The starting design is a nanobody of 121 residues, directed at a dual specificity protein phosphatase family protein from Chloroflexota, or possibly one domain of it.

Target sequence: MCAKGQNLLAWVEERLYAAGGEHIPATWADFADSTGIGAILHLSGGGPEPFLGPTPRRFLWLRVEDEKLAGMEDRRLAAEFIHASLEAGEKVLLHSTEGRHRTRWAYVAYGLYVGRKLSRVLREAAEKPWLAPYHTDRDLWRAFQEHSKAVRLN

Starting nanobody: QVQLVESGGGSVQAGGSLRLSCAASGVTISNLFMGWFRQAPGKQREFVAAIEPDGDSTYYADSVKGRFTITRDNAKNTMYLQMDSLKPEDTAVYYCNADDESNDNPDSDYWGQGTQVTVSS

Residues are numbered sequentially along each chain, not by an antibody scheme. All structures and binding effects here are computed rather than measured, and may be mistaken.

The nanobody lies against a helical stretch of the target and a neighbouring loop. Its Phe33, Glu52, Tyr59 and Glu101 surround the target's Arg142, while framework residues Phe37, Gln44, Arg45, Phe47 and Trp111 cover the target's Glu146 and Lys149 to Val151. CDR3 also reaches the target's Gly115, Lys117 and Lys149. Each step mutates the baseline, the best design up to that point.

## Step 1: Pro106 and Ser108

CDR3 receives threonine in place of Pro106, which rests on the target's Gly115, and tryptophan in place of Ser108, which hydrogen-bonds to the target's Lys117. Predicted binding goes down, and the variant cannot be placed reliably on the target. Lost proline rigidity or a bulky ring replacing a small hydroxyl could each be responsible.

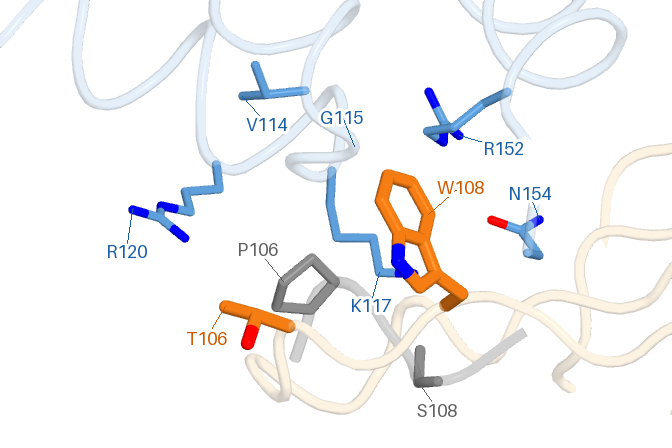
Thr106 and Trp108, laid onto the earlier pose near the target's Gly115 and Lys117, with old side chains gray, new ones orange and target residues blue. In every panel, a dashed line is a polar contact in that particular model; the text follows the consensus of the predictions, so the two can differ.

## Step 2: Asn97 and Asp100

Valine goes in place of Asn97, a hydrogen-bond partner of the target's Lys149, and proline in place of Asp100, which grazes the target's Lys117. Interaction is expected to be strongly disfavoured, and no dependable pose emerges. Valine's side chain cannot hydrogen-bond and proline may distort CDR3, but their effects are not separated.

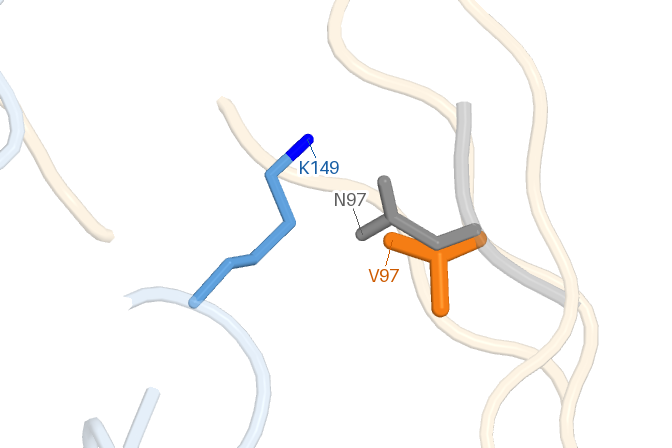
Valine in place of Asn97, laid onto the earlier pose beside the target's Lys149.

## Step 3: Phe33

The mutation is glutamine in place of Phe33, whose ring lies against the target's Arg142 and Glu146. In the model, it seems unfavourable to binding, and the pose becomes uncertain. A flexible amide is probably a poor substitute for a flat ring against these long side chains.

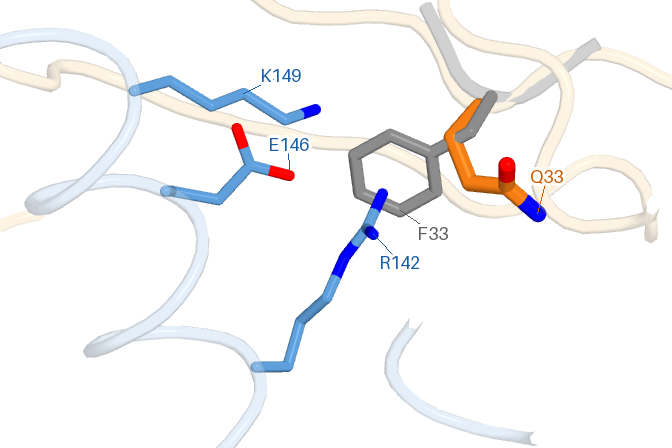
Glutamine in place of Phe33, with the target's Arg142, Glu146 and Lys149.

## Step 4: Asp109

Glutamate is tried in place of Asp109, which only brushes the target's Lys149. The prediction is little change in binding, and the baseline stands. The longer acid forms a salt bridge with Lys149, and the binder's Asp99 now packs against the target's Lys117. The bridge may add little because Asp99 already pairs with Lys149.

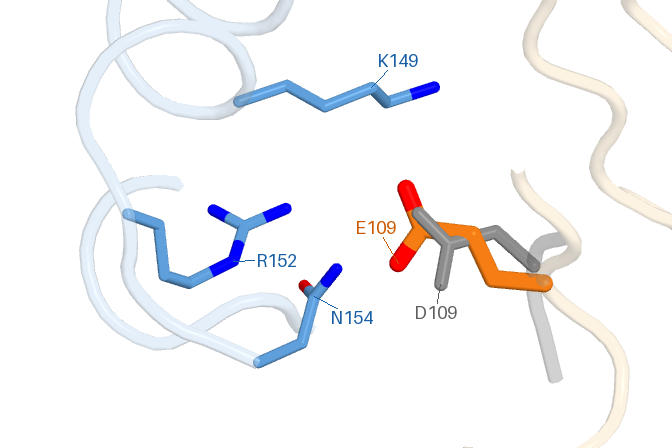
Glutamate in place of Asp109, with the target's Lys149, Arg152 and Asn154.

## Step 5: Phe33 and Tyr59

This step puts tyrosine in place of Phe33, which touches the target's Arg142 and Glu146, and glutamate in place of Tyr59, which touches the target's Asp139 and Arg142. The variant is modelled as a severely compromised binder, with no trustworthy pose. The added hydroxyl may not fit, or the new acid may be repelled by Asp139.

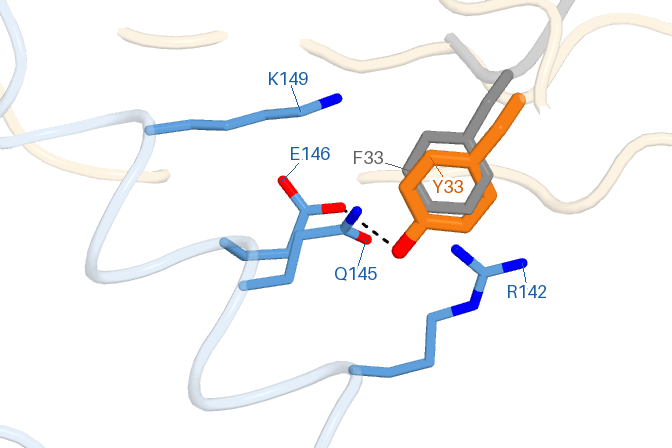
Tyrosine in place of Phe33, with the target's Arg142, Gln145, Glu146 and Lys149.

## Step 6: Tyr59 and Pro106

Glycine in place of Tyr59 accompanies serine in place of Pro106. The old residues lie against the target's Asp139 and Arg142, and its Gly115, respectively. Predicted binding falls sharply, and the nanobody has no well-defined position. Both mutations remove packing surface and free the backbone, so either could contribute.

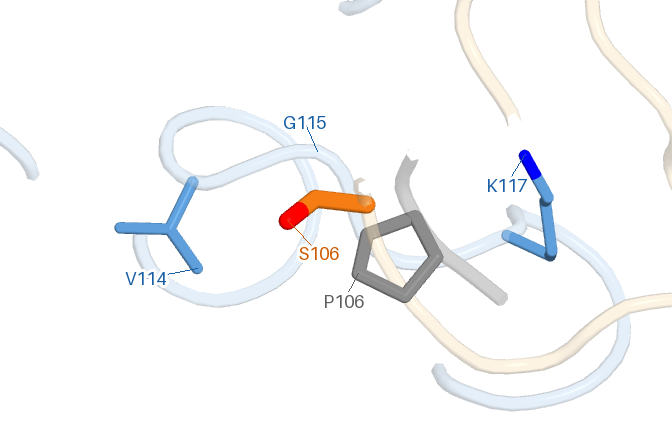
Serine in place of Pro106, with the target's Val114, Gly115 and Lys117.

## Step 7: Glu52

CDR2 receives phenylalanine in place of Glu52, which forms a salt bridge with the target's Arg142. Interaction is predicted to be heavily disfavoured, and no reliable pose is found. The likely cause is a lost countercharge, perhaps compounded by crowding around the arginine.

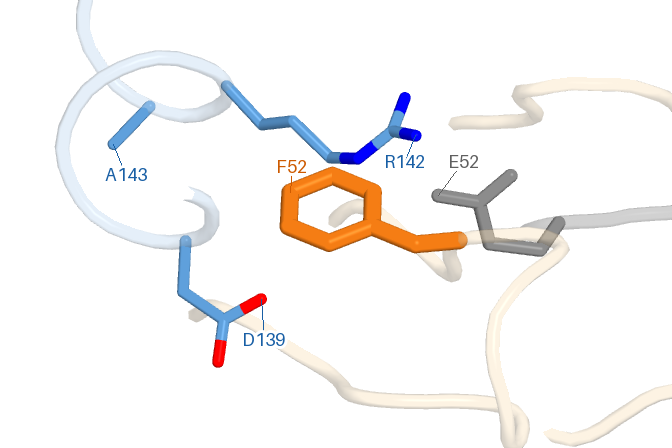
Phenylalanine in place of Glu52, with the target's Asp139, Arg142 and Ala143.

## Step 8: Asn105

Serine goes in place of Asn105, which sits at the fringe of the target's Lys117. The mutation seems inconsequential for computed binding and is not kept. Serine is just as peripheral, which probably explains the tolerance. Elsewhere, the binder's Asp104 gains packing on the target's Arg120, while its Phe37 loses packing on the target's Glu146.

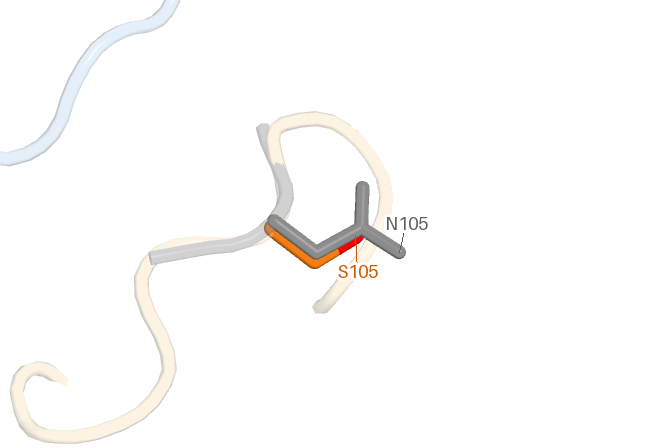
Serine in place of Asn105, with no target residue close enough to draw.

## Step 9: Ser102

The mutation is arginine in place of Ser102, which has no consistent contact with the target. The prediction is enhanced binding, and the variant becomes the baseline. Arginine makes no lasting contact either. The binder's Asp104 now packs on the target's Arg120, but it also did so in step 8 without benefit, so the contacts leave the gain unexplained.

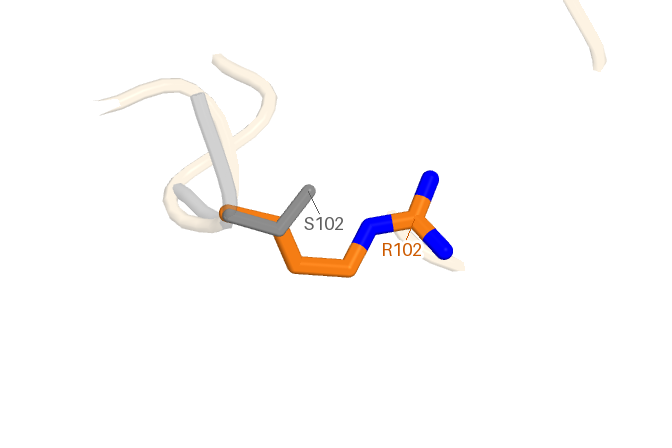
Arginine in place of Ser102, with no target residue close enough to draw.

## Step 10: Pro106

Leucine is tried in place of Pro106, which in this baseline only skims the target's Val114, Gly115 and Arg116. The variant is modelled as a weaker binder. Leucine packs on Gly115 and Arg116, but the binder's Asp104 loses its packing on the target's Arg120. Proline may matter more for shaping the loop than for its own contacts.

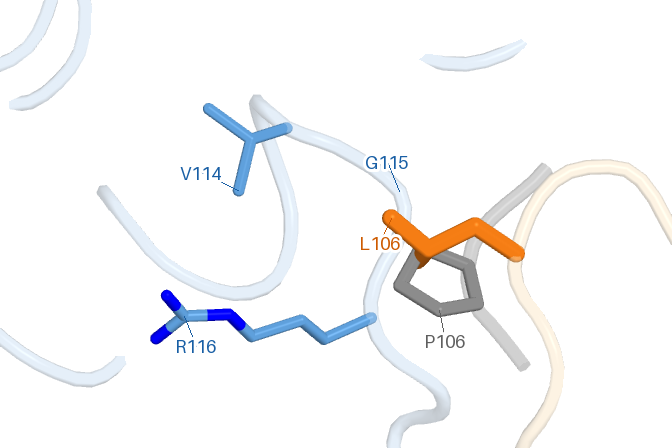
Leucine in place of Pro106, with the target's Val114, Gly115 and Arg116.

## Step 11: Asp104 and Asn105

Glutamate goes in place of Asp104, which packs on the target's Arg120 and hydrogen-bonds to it through the backbone, and glutamine in place of Asn105, which grazes the target's Lys117. Predicted binding goes up, and both mutations enter the baseline.

Glu104 keeps the packing and, without that hydrogen bond, forms a salt bridge with the target's Arg123. Gln105 remains marginal, while the binder's Asp100 and Asn103 gain backbone hydrogen bonds to Lys117. The acid's longer reach is a plausible explanation, although neither mutation is tested alone.

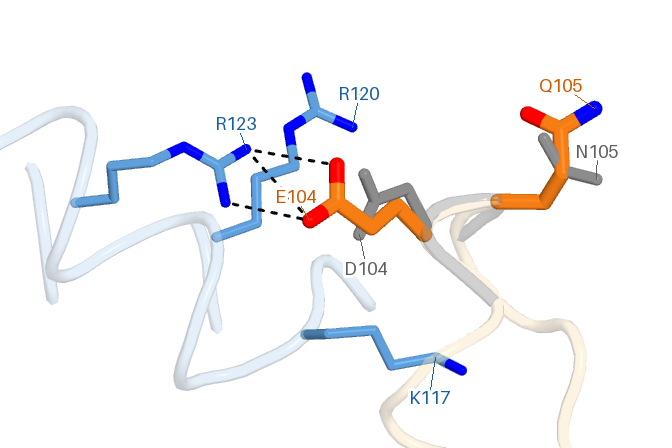
Glu104 and Gln105 replacing Asp104 and Asn105, with the target's Lys117, Arg120 and Arg123.

## Step 12: Asp107

This step puts leucine in place of Asp107, which has a salt bridge with the target's Arg152 and a backbone-to-backbone hydrogen bond with the target's Gly115. Interaction is expected to be favoured, and the leucine is carried forward. The hydrogen bond survives, and the new side chain packs on both Gly115 and Arg152. Nonpolar packing here may be worth more than an ion pair that competes with water.

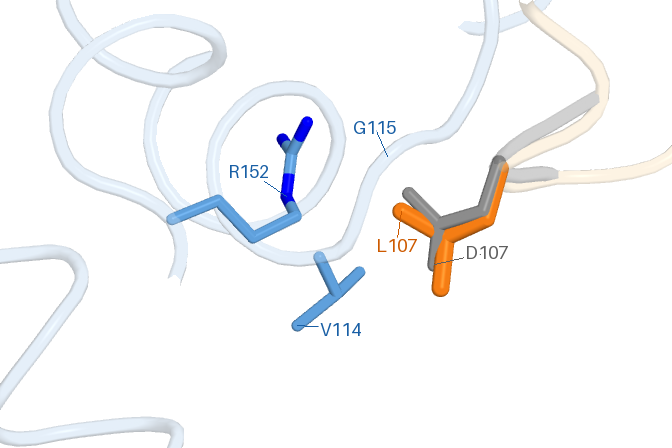
Leucine in place of Asp107, with the target's Val114, Gly115 and Arg152.

## Step 13: Pro106

Threonine goes in place of Pro106, which now rests on the target's Arg116. The model suggests that this is unfavourable to binding. Threonine packs on the target's Gly115 and hydrogen-bonds to its Arg120, and the binder's Glu101 gains hydrogen bonds to the backbone of the target's Leu118 and Ser119. These additions apparently fail to offset the loss of proline's constraint on the loop.

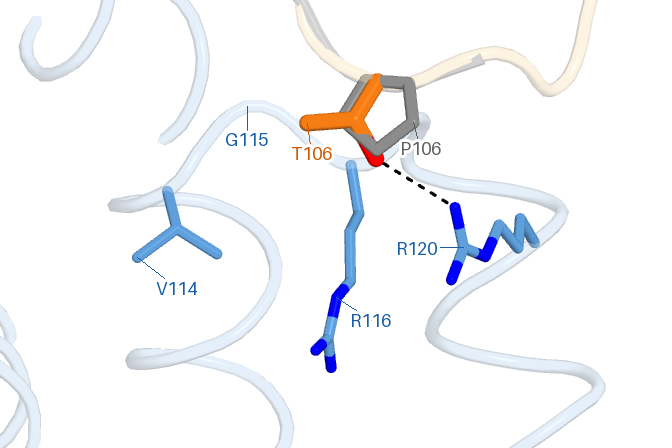
Threonine in place of Pro106, with the target's Gly115, Arg116 and Arg120.

## Step 14: Tyr59 and Arg102

Glutamine in place of Tyr59, which packs on the target's Arg142, is combined with serine in place of Arg102, which has no stable target contact. The prediction is essentially unchanged binding, so neither is kept.

Gln59 only brushes the target's Arg142, Ala143 and Glu146, and Ser102 stays out of contact. The binder's Phe33 loses packing on Glu146, while its Glu101 gains hydrogen bonds to the backbone of the target's Leu118 and Ser119. A ring at position 59 thus appears dispensable in this background.

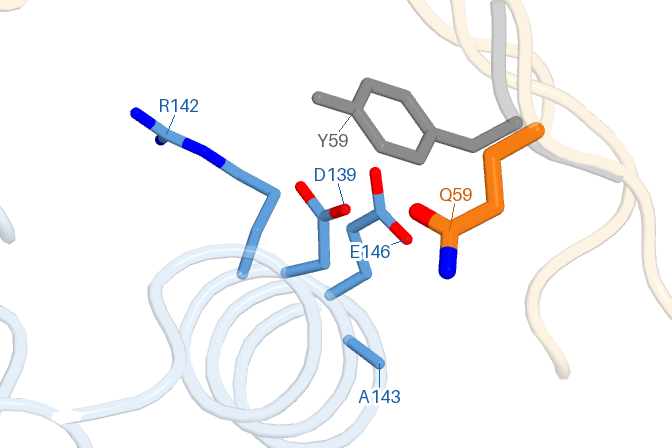
Glutamine in place of Tyr59, with the target's Asp139, Arg142, Ala143 and Glu146.

## Step 15: Arg102

Serine in place of Arg102, a residue with no regular target partner, is now tried alone. The variant is modelled as equivalent to the baseline, which retains arginine. Serine finds no partner either. The benefit predicted in step 9 may therefore depend on the surrounding loop sequence, or reflect uncertainty in the calculation.

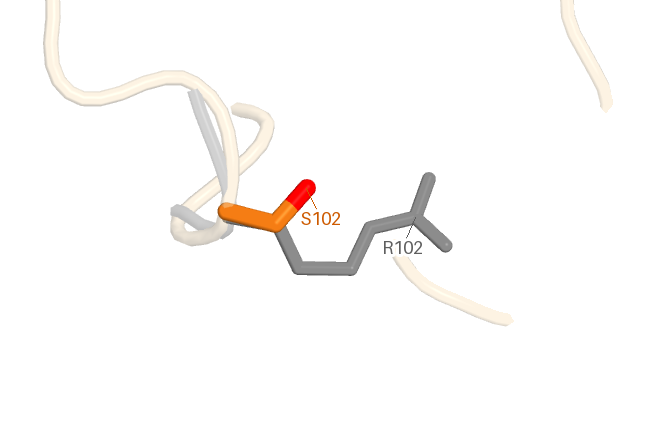
Serine in place of Arg102, with no target residue close enough to draw.

## Step 16: Glu101

Glutamine goes in place of Glu101, which forms a salt bridge with the target's Arg142. Predicted binding drops. Glutamine still hydrogen-bonds to the arginine, and since it is nearly the same shape as glutamate, the missing charge is the likely cause.

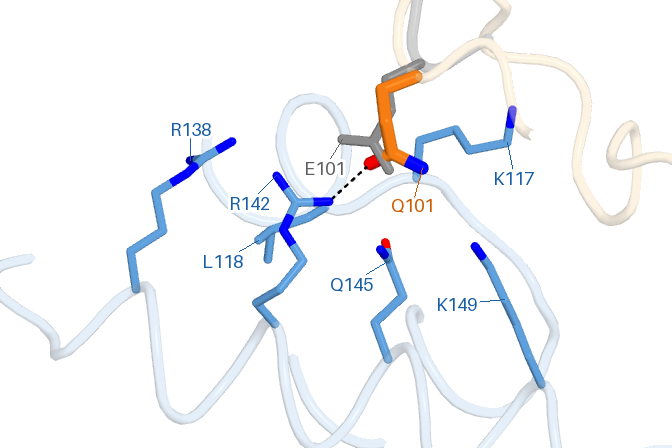
Glutamine in place of Glu101, with target residues including Arg138, Arg142 and Gln145.

## Step 17: Glu101

The mutation is isoleucine in place of Glu101, again the salt-bridge partner of the target's Arg142. Interaction is expected to be disfavoured. Isoleucine packs on the arginine, and the binder's Asp99 loses its packing on the target's Lys117. Nonpolar contact, like a neutral hydrogen bond, seems unable to replace the charge here.

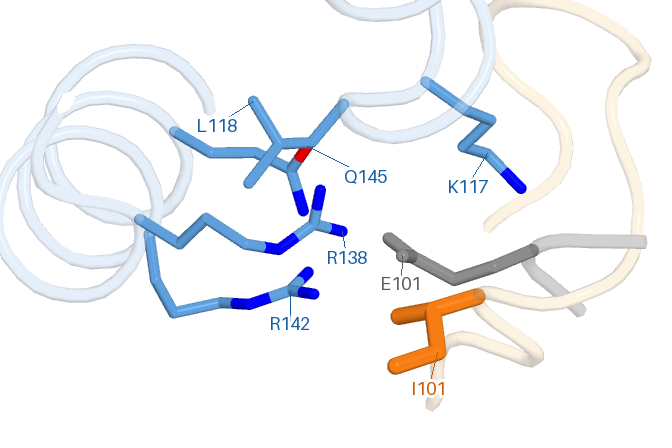
Isoleucine in place of Glu101, with target residues including Lys117, Arg138 and Arg142.

## Step 18: Pro106

Isoleucine is tried in place of Pro106, which lies against the target's Arg116. In the model, it seems unfavourable to binding, and proline stays. Isoleucine packs on the target's Gly115 and Arg116, but as with leucine and threonine, the added contact probably cannot make up for a less constrained backbone.

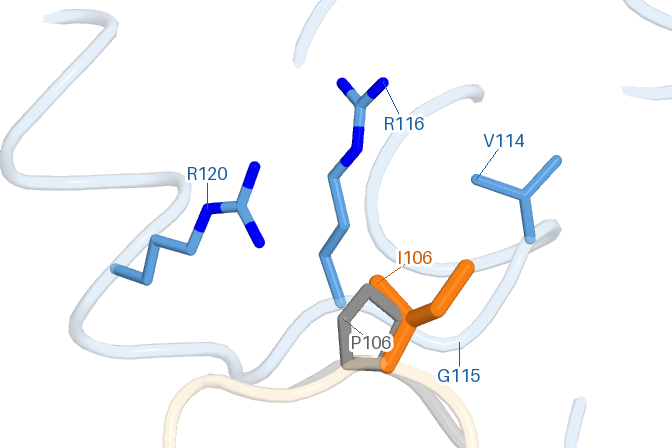
Isoleucine in place of Pro106, with the target's Gly115, Arg116 and Arg120.

## The final design and what the target favours

The best design is the baseline from step 12, carrying Arg102, Glu104, Gln105 and Leu107, all in CDR3. It is predicted to bind far better than the starting nanobody, with moderate confidence in the modelled interface.

Final nanobody: QVQLVESGGGSVQAGGSLRLSCAASGVTISNLFMGWFRQAPGKQREFVAAIEPDGDSTYYADSVKGRFTITRDNAKNTMYLQMDSLKPEDTAVYYCNADDERNEQPLSDYWGQGTQVTVSS

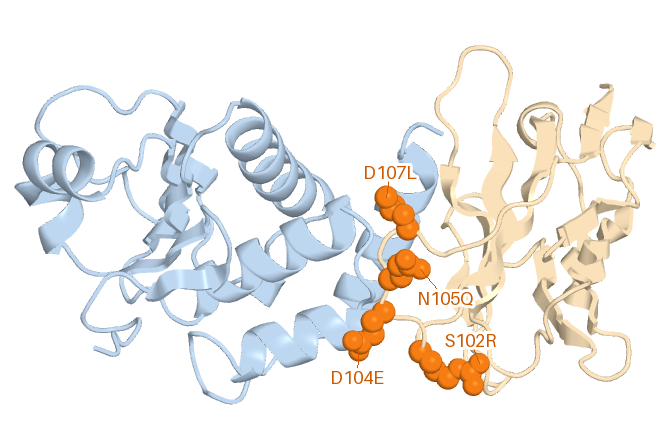
The final complex, with the target pale blue, the binder pale orange and side chains that differ from the start as orange spheres.

The predictions favour a binder that meets this largely basic surface with well-placed acids. The target's Arg142 calls for carboxylates at binder positions 52 and 101, with phenylalanine alongside at 33. Its Lys117 and Lys149 are held by the binder's Asp99, Asn97 and Ser108, and its Arg120 and Arg123 by Glu104, although none of these is tested singly. The framework contacts along the target's Glu146 to Val151 persist and are likewise untested.

Near the target's Gly115, the predictions favour proline at binder position 106 and leucine at 107, which packs against the target's Arg152 in preference to an acid. Binder positions 102, 105 and 109 appear tolerant of the substitutions tried, and glutamine is accepted at 59. The changes to avoid are removing either acid beside Arg142, exchanging the ring of Phe33 for an amide, and giving up Pro106 for the sake of extra contacts.